The target is a PIN domain-containing protein, or possibly one domain of it, from unclassified Gammaproteobacteria. Its binding site combines helices and loops, with hydrophobic patches set among charged side chains.

Target sequence: MVVLDTISLLLLDSGSKLLGLKARQLIKRAYQRDELSVSAASFLQVSLWEKEERIRYAGDLKQWRLEMLGAGILEHPADGTIFMNSLRSGPISEKLFKDIILATAMKVGATLVTVDDFVLRRKKIKSVNAKT

The binder is an antibody Fv, which starts as: VH: QVQLRESGPGLVKPSQTLSLTCTVSGDSDVEFPSYWNWIRQRPGRGLEWIGYIFLGRFKNYNPSLRSRIAISLETAKNQLSLRLSSVSAADTAIYYCARETRDLDDDILVRRRVFWGQGTLVTVSS VL: DIQMTQSPSSLSASVGDRVTITCRASHNIKNGLNWYQQKPGKAPKLLIYAASNLASGVPSRFSGSGSRTDFTLTISSLQPEDFAAYYCQQGYSTPYTFGQGTRLEIK

In silico complex, binder last:
């Protein structure tokens, strides 16, 4: 099972060369095995970024979510356990979405694909750098 | 550089199935997520989106054509395919394939890149 | 389906002229509007995406503006290579739809 964080999901959707070779191979293998997934919080995060005009997504985000799920990408719901586990550190801000996504990956026992250096340095977390 | 080339029969009889392929060449990974589109341009009617395949699995078709279309992607051959059944003279058009990607620039801005094939004329005639 | 209406359908202009082409959507498409250029015998080429963003390799004399339902393509100073057909296209919601086109001809 592989969970993409929000940036990694956008890198995948865009076909960006910033998505590194190691991450591509991991994602491709997970996709072939129907083990590629995201947290529902990622769709909230992208929607917030559009509302805040931090991104200009030229399309219907609700339709985009349905396309990602229809392609066989699994969506993990966020529940009360995930919310409570996500509040262990730091001020509540945009970090909250990162913490919810991390808590999702840990709950389902997945490898997290991320660009977040703090997460990548944590030995307790199975993670892969989206850029390598 | 990515290059797309459509190929097909050129002439198809009414009621038959039109089959087109789009061969992808250059530095492209057809297995990586992209929107692989078919578009046609009928005489005097402009451009019409036929449908796309996303991630090699999710297919979205123009409702006006949905009952007659099949789009598929064969990754081993770098080939996108279109089948259009029960054709008539109204299906005479130039058919294009197009690969759509959205680039994430230095920040979380999303750029759009579209690569079109050269087009192939299909004539439906007795 | 979201209908796209372009205006004008044809336009004559001289090199150096400033040209505007408008496109109206039947529904709110936010910024989900693209502009394409098509020369005879060629495939369409993306000029503008997300209403106002210049595609890679497109000259800065091209610009786009508008949101929701009303959009404009502007060419600030026509060059000889700009005489072509122009199409708007909504990529907001499937089925994707195109305007009927604007033919820009040399005067």
């Amino acid at each position: 099972m592989v969970v993409l964080d929000t940036i990694s999901l956008l890198l995948l959707d865009s076909g960006s060369k910033l998505l590194g070779l190691k991450a591509r191979q991991l994602i491709k293998r997970a996709y072939q095995r129907d083990e590629l997934s995201v947290s529902a919080a990622s769709f909230l995060q992208v929607s917030l970024w559009e509302k805040e005009e931090r991104i200009r997504y030229a399309g219907d985000l609700k339709q985009w979510r349905l396309e990602m799920l229809g392609a066989g990408i699994l969506e993990h719901p966020a529940d009360g356990t995930i919310f409570m586990n996500s509040l262990r550190s730091g001020p509540i801000s945009e970090k909250l979405f990162k913490d919810i996504i991390l808590a999702t990956a840990m709950k389902v026992g997945a490898t997290l694909v991320t660009v977040d250096d703090f997460v990548l340095r944590r030995k307790k977390i199975k993670s892969v750098n989206a850029k390598t | 550089q990515v290059q797309l080339r459509e190929s097909g029969p050129g002439l198809v009889k009414p009621s038959q199935t039109l089959s087109l392929t789009c061969t992808v060449s250059g530095d492209s990974d057809v297995e990586f997520p992209s929107y692989w589109n078919w578009i046609r341009q009928r005489p005097g009617r402009g451009l019409e989106w036929i449908g796309y395949i996303f991630l090699g699995r999710f297919k979205n078709y123009n409702p006006s054509l949905r009952s007659r279309i099949a789009i598929s992607l064969e990754t081993a051959k770098n080939q996108l395919s279109l089948r259009l059944s029960s054709v008539s003279a109204a299906d005479t058009a130039i058919y294009y394939c197009a690969r759509e990607t959205r680039d994430l620039d230095d920040d979380i801005l999303v750029r759009r890149r579209v690569f079109w094939g050269q087009g192939t004329l299909v004539t439906v005639s007795s | 389906d979201i209908q796209m209406t372009q205006s004008p359908s044809s336009l004559s202009a001289s090199v150096g002229d400033r040209v505007t082409i408008t496109c109206r959507a039947s529904h709110n498409i936010k910024n989900g509007l693209n502009w394409y250029q098509q020369k005879p015998g060629k495939a369409p080429k993306l000029l503008i995406y997300a209403a106002s963003n210049l595609a890679s390799g497109v000259p800065s004399r091209f610009s786009g503006s508008g949101s929701r339902t009303d959009f404009t393509l502007t060419i600030s100073s026509l060059q000889p290579e700009d005489f072509a057909a122009y199409y708007c296209q909504q990529g907001y919601s499937t089925p994707y739809t195109f305007g009927q086109g604007t033919r820009l001809e040399i005067k």

The structures here, and the effect of every mutation, are inferred from computer predictions rather than measured. Numbering runs sequentially along each chain. Each candidate is built on the best design so far, called the parent sequence.

## Candidate 1

Mutating heavy-chain leucine 104 to tryptophan improves predicted engagement of the target. In CDR-H3, the leucine rests against target Leu10 and Leu11. Tryptophan keeps Leu10 and trades Leu11 for Ser14 and Ile55, suggesting that its broad ring better spans this partly hydrophobic surface. The mutation is carried forward.

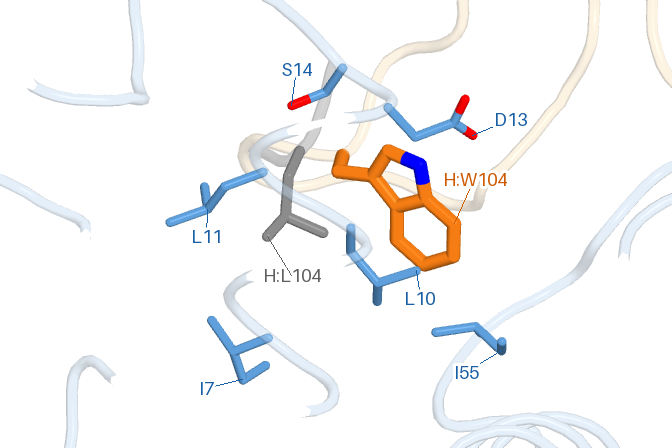
Heavy-chain leucine 104 (gray) to tryptophan (orange), with target residues including Leu10, Ser14 and Ile55 in blue. Only one of the repeated predictions is pictured each time, with dashes for its possible hydrogen bonds; only those that persist from model to model count as bonds in the text.

## Candidate 2

If heavy-chain phenylalanine 32 goes to serine, heavy-chain arginine 102 to lysine and light-chain glycine 32 to tyrosine, the antibody is predicted to bind far worse. In the parent sequence, the phenylalanine touches target Gly15, the arginine forms salt bridges with Asp13 and Glu67, and the glycine grazes Ala58. The candidate cannot be placed reliably on the target, so no new contacts explain the loss. It is dropped.

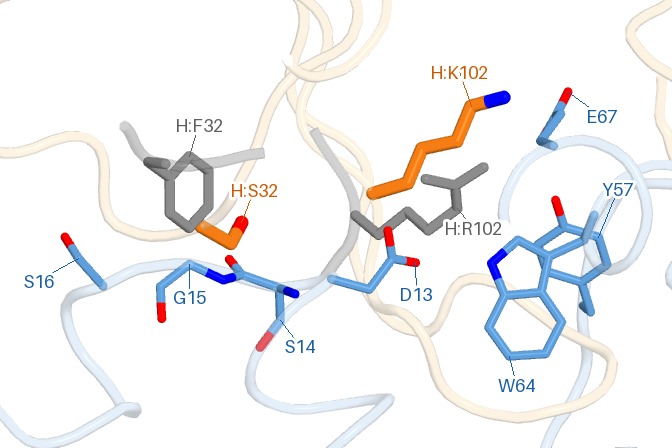
Heavy-chain arginine 102 to lysine and phenylalanine 32 to serine, overlaid on the parent pose near target Asp13, Gly15 and Glu67.

## Candidate 3

With heavy-chain proline 33 to isoleucine, heavy-chain phenylalanine 58 to lysine and light-chain glycine 91 to alanine, the modelled antibody binds less readily. All three positions keep their target neighbours, and the isoleucine adds Gly15. However, heavy-chain Glu31 loses its salt bridge to target Lys28, and lysine may cover target Gly70 and Ala71 less well than a flat ring does. The parent sequence stays.

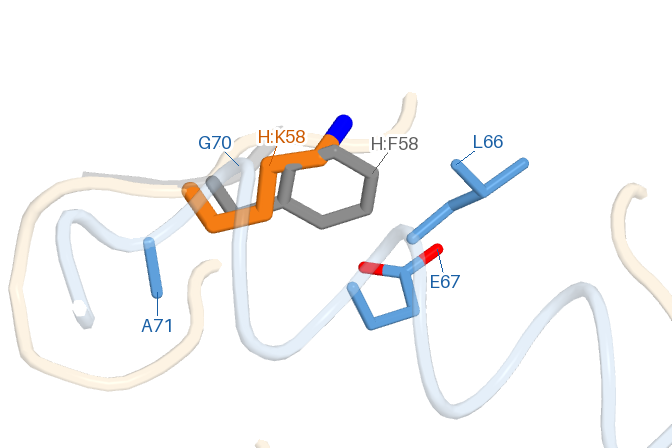
Heavy-chain phenylalanine 58 to lysine, beside target Glu67, Gly70 and Ala71.

## Candidate 4

Once heavy-chain tyrosine 35 to phenylalanine and light-chain asparagine 31 to tyrosine are in the sequence, predicted affinity is higher. Heavy-chain Phe35 gives up a hydrogen bond to target Glu67 but still lies against it. Light-chain position 31 switches from target Ala58 to Arg56, whose long side chain is a good partner for an aromatic ring. Heavy-chain Leu109 and Val110 also gain contact with that arginine. Both mutations are kept, though their contributions cannot be separated.

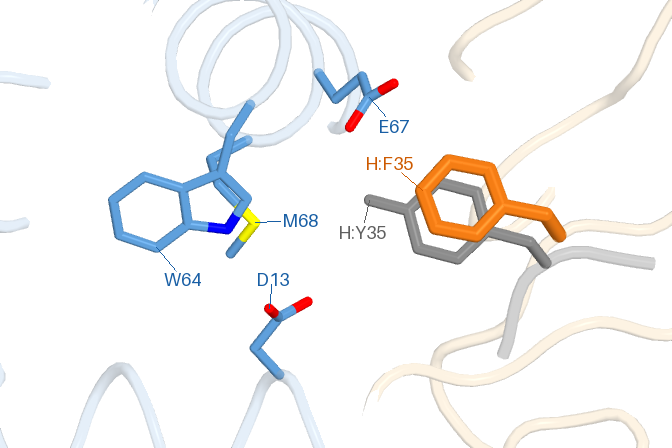
Heavy-chain tyrosine 35 to phenylalanine, near target Trp64, Glu67 and Met68.

## Candidate 5

Judged against the parent sequence, a candidate with heavy-chain arginine 102 to tyrosine, heavy-chain isoleucine 108 to leucine and light-chain serine 93 to threonine has a looser predicted hold. The tyrosine stays against target Tyr57 but loses the salt bridges to Asp13 and Glu67. The leucine exchanges a backbone hydrogen bond with target Arg56 for contact with Trp49, Arg54 and Ile55, and the threonine hydrogen-bonds to Gln63. The gains apparently fall short of the losses, and nothing is kept.

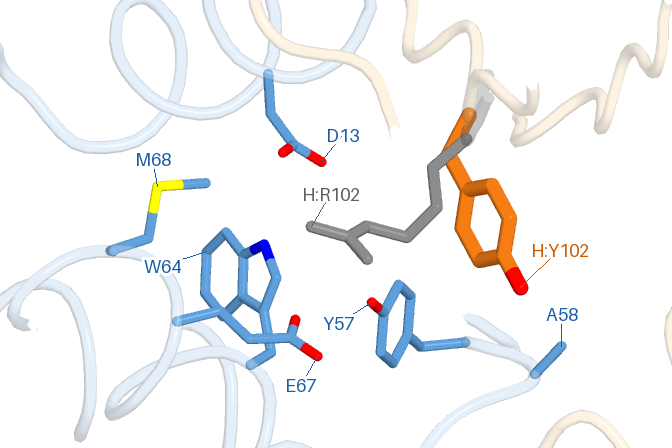
Heavy-chain arginine 102 to tyrosine, among target Asp13, Tyr57 and Glu67.

## Candidate 6

Mutating heavy-chain arginine 102 to histidine brings essentially no change in predicted engagement. The salt bridges to target Asp13 and Glu67 give way to hydrogen bonds and packing with Asp13 and Tyr57. Well-placed hydrogen bonds can apparently stand in for charge pairing here. With no gain, the arginine remains.

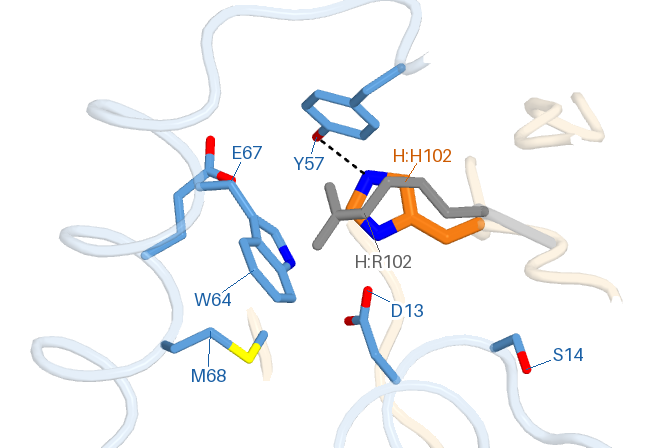
Heavy-chain arginine 102 to histidine, among target Asp13, Tyr57 and Glu67.

## Candidate 7

If the heavy chain takes phenylalanine 32 to histidine, proline 33 to glutamate and tyrosine 52 to asparagine, it is expected to bind much worse. Position 32 lets go of target Ser14 and Gly15, and the shorter asparagine loses the tyrosine's hydrogen bond to target Glu67. The glutamate still meets target Leu12, but brings negative charge to a position that had touched the acidic Asp13. Any of these could contribute, and all three mutations are discarded.

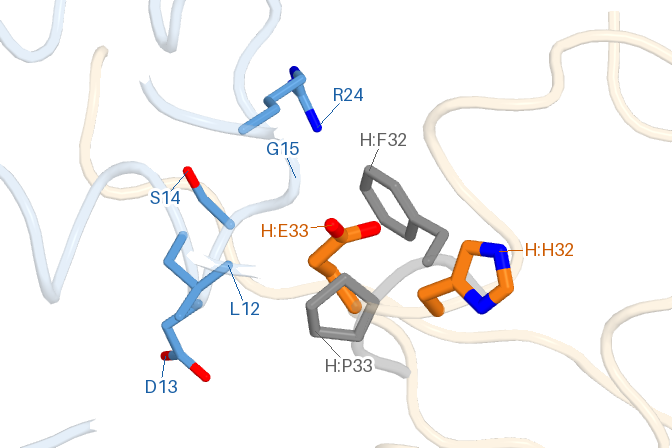
Heavy-chain proline 33 to glutamate and phenylalanine 32 to histidine, near target Leu12, Asp13 and Gly15.

## Candidate 8

Given heavy-chain arginine 102 to histidine, tryptophan 104 to phenylalanine and valine 110 to proline, the antibody is predicted to bind far less readily. In the parent sequence, the tryptophan nestles among target Leu10, Val46, Tyr57 and Trp64, while the valine shares a backbone hydrogen bond with target Arg56. No dependable pose emerges for the candidate. Histidine alone is tolerated, so the other mutations, or the combination, may disturb this arrangement of CDR-H3. None is retained.

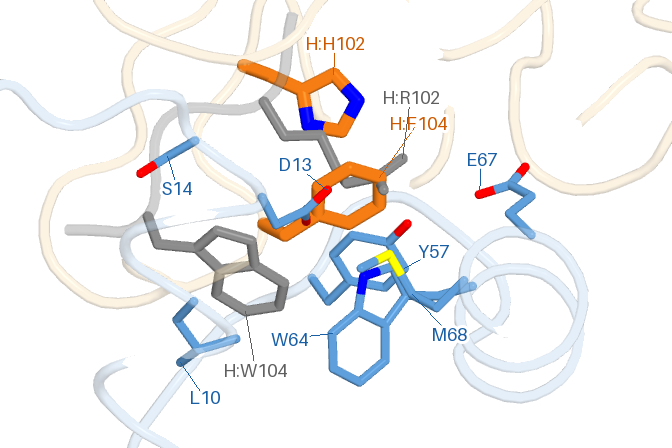
Heavy-chain tryptophan 104 to phenylalanine and arginine 102 to histidine, overlaid on the parent pose near target Leu10, Asp13 and Trp64.

## Candidate 9

Once heavy-chain arginine 57 is changed to tryptophan, computed affinity is much lower. This CDR-H2 arginine forms a salt bridge with target Asp34, lies against Tyr31 and Ala71, and hydrogen-bonds to Tyr31, including its backbone. Tryptophan keeps only a hydrogen bond to that tyrosine. Since this is the sole mutation, arginine's charge and reach probably matter, although CDR-H3 contacts shift too. The arginine stays.

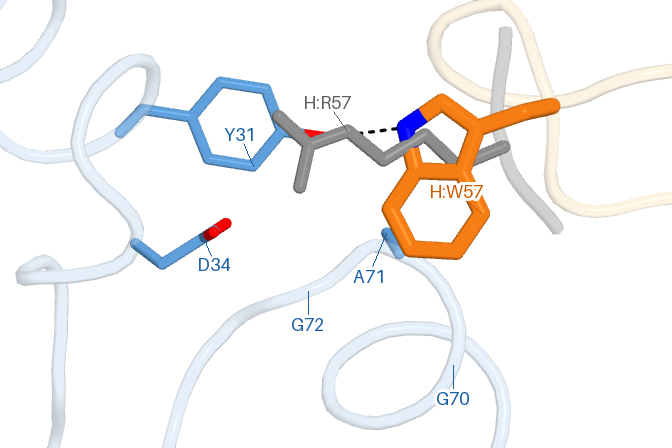
Heavy-chain arginine 57 to tryptophan, beside target Tyr31, Asp34 and Ala71.

## Candidate 10

Compared with the parent sequence, the modelled grip is looser with heavy-chain proline 33 to arginine, heavy-chain tyrosine 52 to serine and light-chain threonine 94 to isoleucine. The pose shifts. Where proline touched target Leu12 and Asp13, arginine bonds to the Gly15 backbone but sits near Arg24, which may repel it. The serine and isoleucine lose hydrogen bonds to target Glu67 and Gln63, respectively. The candidate is set aside.

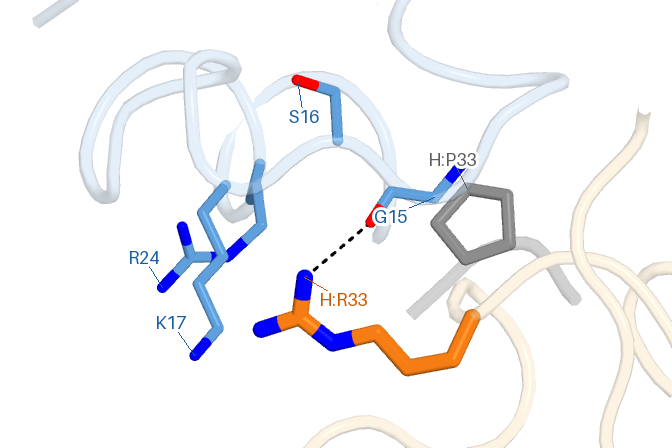
Heavy-chain proline 33 to arginine, with the parent overlaid on the new pose near target Gly15 and Arg24.

## Candidate 11

The predicted result of heavy-chain phenylalanine 58 to tryptophan, with light-chain tyrosine 31 to serine and tyrosine 92 to phenylalanine, is little change in engagement. The tryptophan still covers target Glu67 and Gly70. Light-chain Phe92 preserves the packing against target Gly59 and Asp60 and the backbone bond to Asp60, so these seem not to need a hydroxyl. The serine loses contact with target Arg56, a cost that is either small or offset. The parent sequence stands.

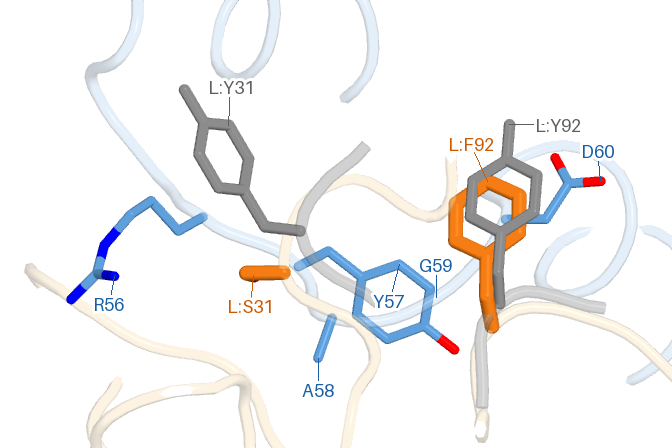
Light-chain tyrosine 92 to phenylalanine and tyrosine 31 to serine, along target Arg56 through Asp60.

## Candidate 12

If heavy-chain leucine 55 goes to proline and phenylalanine 58 to glycine, predicted binding is far worse. In the parent sequence, the leucine meets target Ala71 and the phenylalanine covers Glu67 and Gly70. The candidate's placement is too uncertain to read contacts from. Plausibly, the mutations strip hydrophobic surface from CDR-H2 while altering its backbone preferences. Neither is kept.

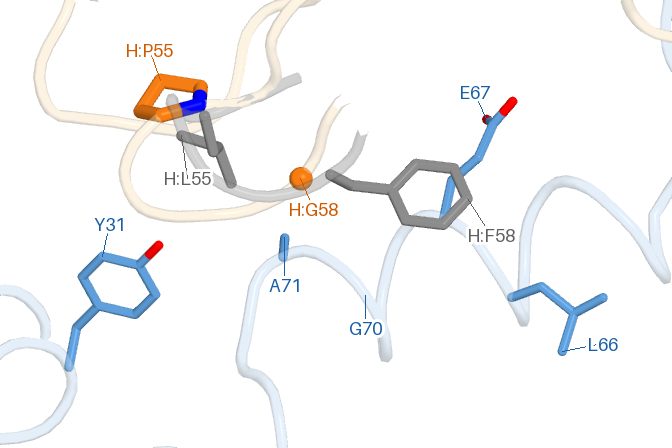
Heavy-chain phenylalanine 58 to glycine and leucine 55 to proline, near target Glu67, Gly70 and Ala71.

## Candidate 13

With heavy-chain phenylalanine 32 to leucine, leucine 55 to tyrosine and isoleucine 108 to aspartate, the antibody is expected to bind more readily. Position 55 previously touched only target Ala71; tyrosine adds Tyr31 and Ile73, and bonds to Tyr31 through its backbone. Position 32 moves from target Ser14 and Gly15 to Arg24. Position 108 loses its backbone bond to target Arg56 and now only skims the surface. The tyrosine's wider coverage is a plausible explanation, but it is not tested alone. All three enter the parent sequence.

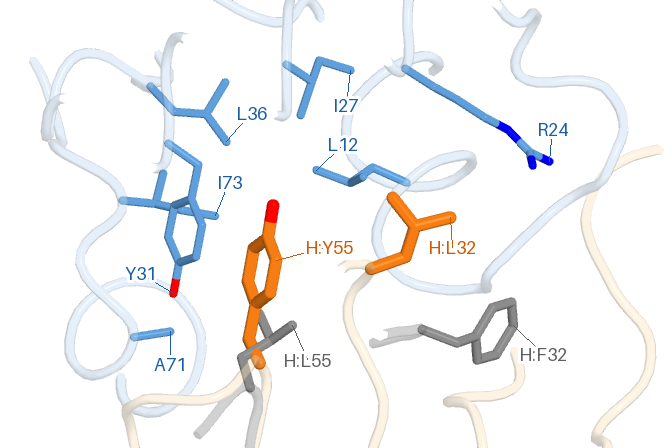
Heavy-chain leucine 55 to tyrosine and phenylalanine 32 to leucine, with target Arg24, Tyr31, Ala71 and Ile73.

## Candidate 14

Once the heavy chain carries tryptophan 104 to phenylalanine, aspartate 105 to leucine and valine 110 to proline, predicted affinity is about the same. The phenylalanine retains target Leu10, Ile55, Tyr57 and Trp64. The leucine gives up a salt bridge to target Arg56, while heavy-chain Asp106 gains one with Arg54. Proline touches target Ser14 and Ser16, just as valine does.

Unlike in candidate 8, the valine being replaced has no backbone bond to target Arg56, which may help explain the tolerance, though the accompanying mutations differ too. The parent sequence is unchanged.

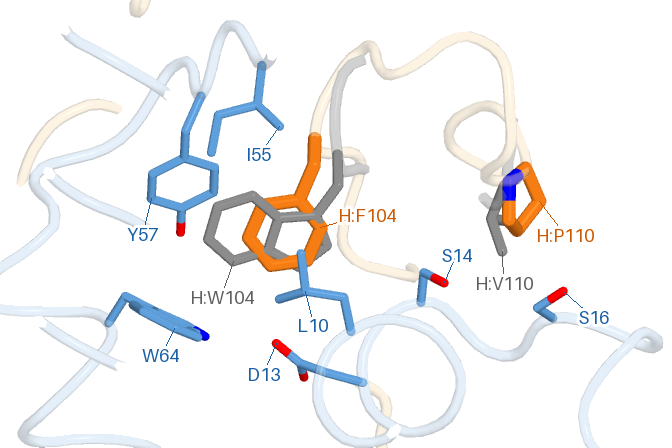
Heavy-chain tryptophan 104 to phenylalanine and valine 110 to proline, near target Leu10, Ser14, Ser16 and Trp64.

## Candidate 15

Set against the parent sequence, heavy-chain glutamate 31 to tryptophan, heavy-chain arginine 57 to tyrosine and light-chain tyrosine 92 to serine give a weaker predicted hold. The tryptophan extends position 31's contact from target Lys28 to Arg24 and Ile27. Position 57, however, loses target Tyr31 and Asp34, and the serine swaps target Gly59 and Asp60 for a bond to the Ala58 backbone. The result is consistent with a need for the arginine, and the candidate is dropped.

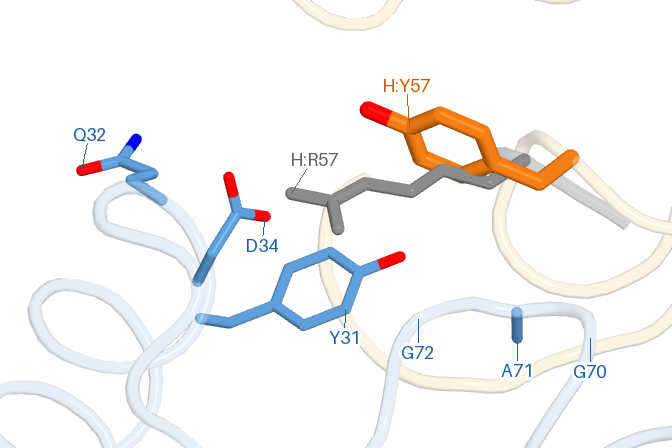
Heavy-chain arginine 57 to tyrosine, beside target Tyr31, Asp34 and Ala71.

## Candidate 16

The outcome of heavy-chain arginine 57 to phenylalanine, heavy-chain aspartate 108 to asparagine and light-chain alanine 50 to lysine is a large loss in predicted engagement. The phenylalanine touches target Tyr31 but cannot pair with Asp34. Position 108 remains peripheral, while the lysine loses alanine's backbone bond to target Arg56 and brings a like charge toward it. Removing the arginine is again a likely contributor. Nothing is carried forward.

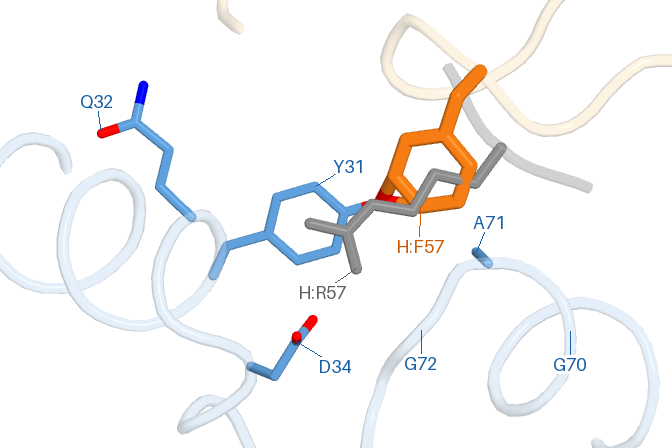
Heavy-chain arginine 57 to phenylalanine, beside target Tyr31, Asp34 and Ala71.

## Candidate 17

If heavy-chain threonine 101 goes to arginine and valine 114 to glutamate, the antibody is predicted to bind about equally well. The threonine only brushes target Ser14, whereas arginine lies against Ser14 and Gly15, neither of which offers it an opposite charge. Position 114 makes no lasting contact either way. The parent sequence is retained.

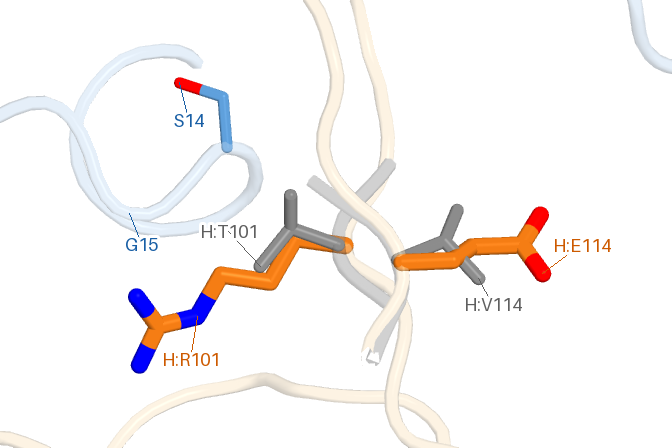
Heavy-chain threonine 101 to arginine and valine 114 to glutamate, with target Ser14 and Gly15.

## The resulting design

Candidate 13 is the best overall, with a confidently modelled interface and far better predicted binding than the start. Its accumulated mutations are heavy-chain Leu32, Phe35, Tyr55, Trp104 and Asp108, and light-chain Tyr31.

Final sequence: VH: QVQLRESGPGLVKPSQTLSLTCTVSGDSDVELPSFWNWIRQRPGRGLEWIGYIFYGRFKNYNPSLRSRIAISLETAKNQLSLRLSSVSAADTAIYYCARETRDWDDDDLVRRRVFWGQGTLVTVSS VL: DIQMTQSPSSLSASVGDRVTITCRASHNIKYGLNWYQQKPGKAPKLLIYAASNLASGVPSRFSGSGSRTDFTLTISSLQPEDFAAYYCQQGYSTPYTFGQGTRLEIK

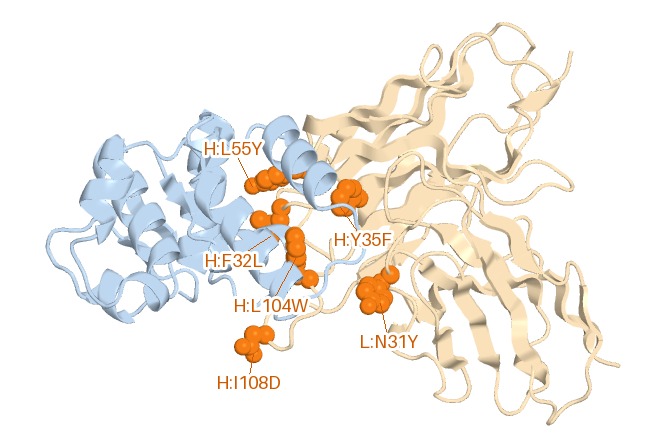
The final complex, with the target pale blue, the binder pale orange and side chains that differ from the start as orange spheres.

## What this target wants

The predictions favor arginine at heavy-chain position 57, paired with target Asp34 and bonded to Tyr31. Around it, they favor aromatic side chains at heavy-chain positions 54, 55 and 58, covering the target surface from Glu67 to Ile73, and heavy-chain Tyr52 hydrogen-bonded to Glu67.

In CDR-H3, they favor a large aromatic at position 104, against target Leu10, Ile55, Tyr57 and Trp64. Position 102 suits a polar partner for target Asp13, either arginine or histidine. The light chain adds a salt bridge from Lys30 to target Glu50 and backbone hydrogen bonds to target Arg56, Ala58, Asp60 and Gln63.

The clearest thing to avoid is an aromatic replacement for heavy-chain Arg57. Replacing heavy-chain Pro33, shortening Tyr52, or putting proline and glycine at positions 55 and 58 also accompanies weaker predicted binding, although those warnings come only from combined mutations.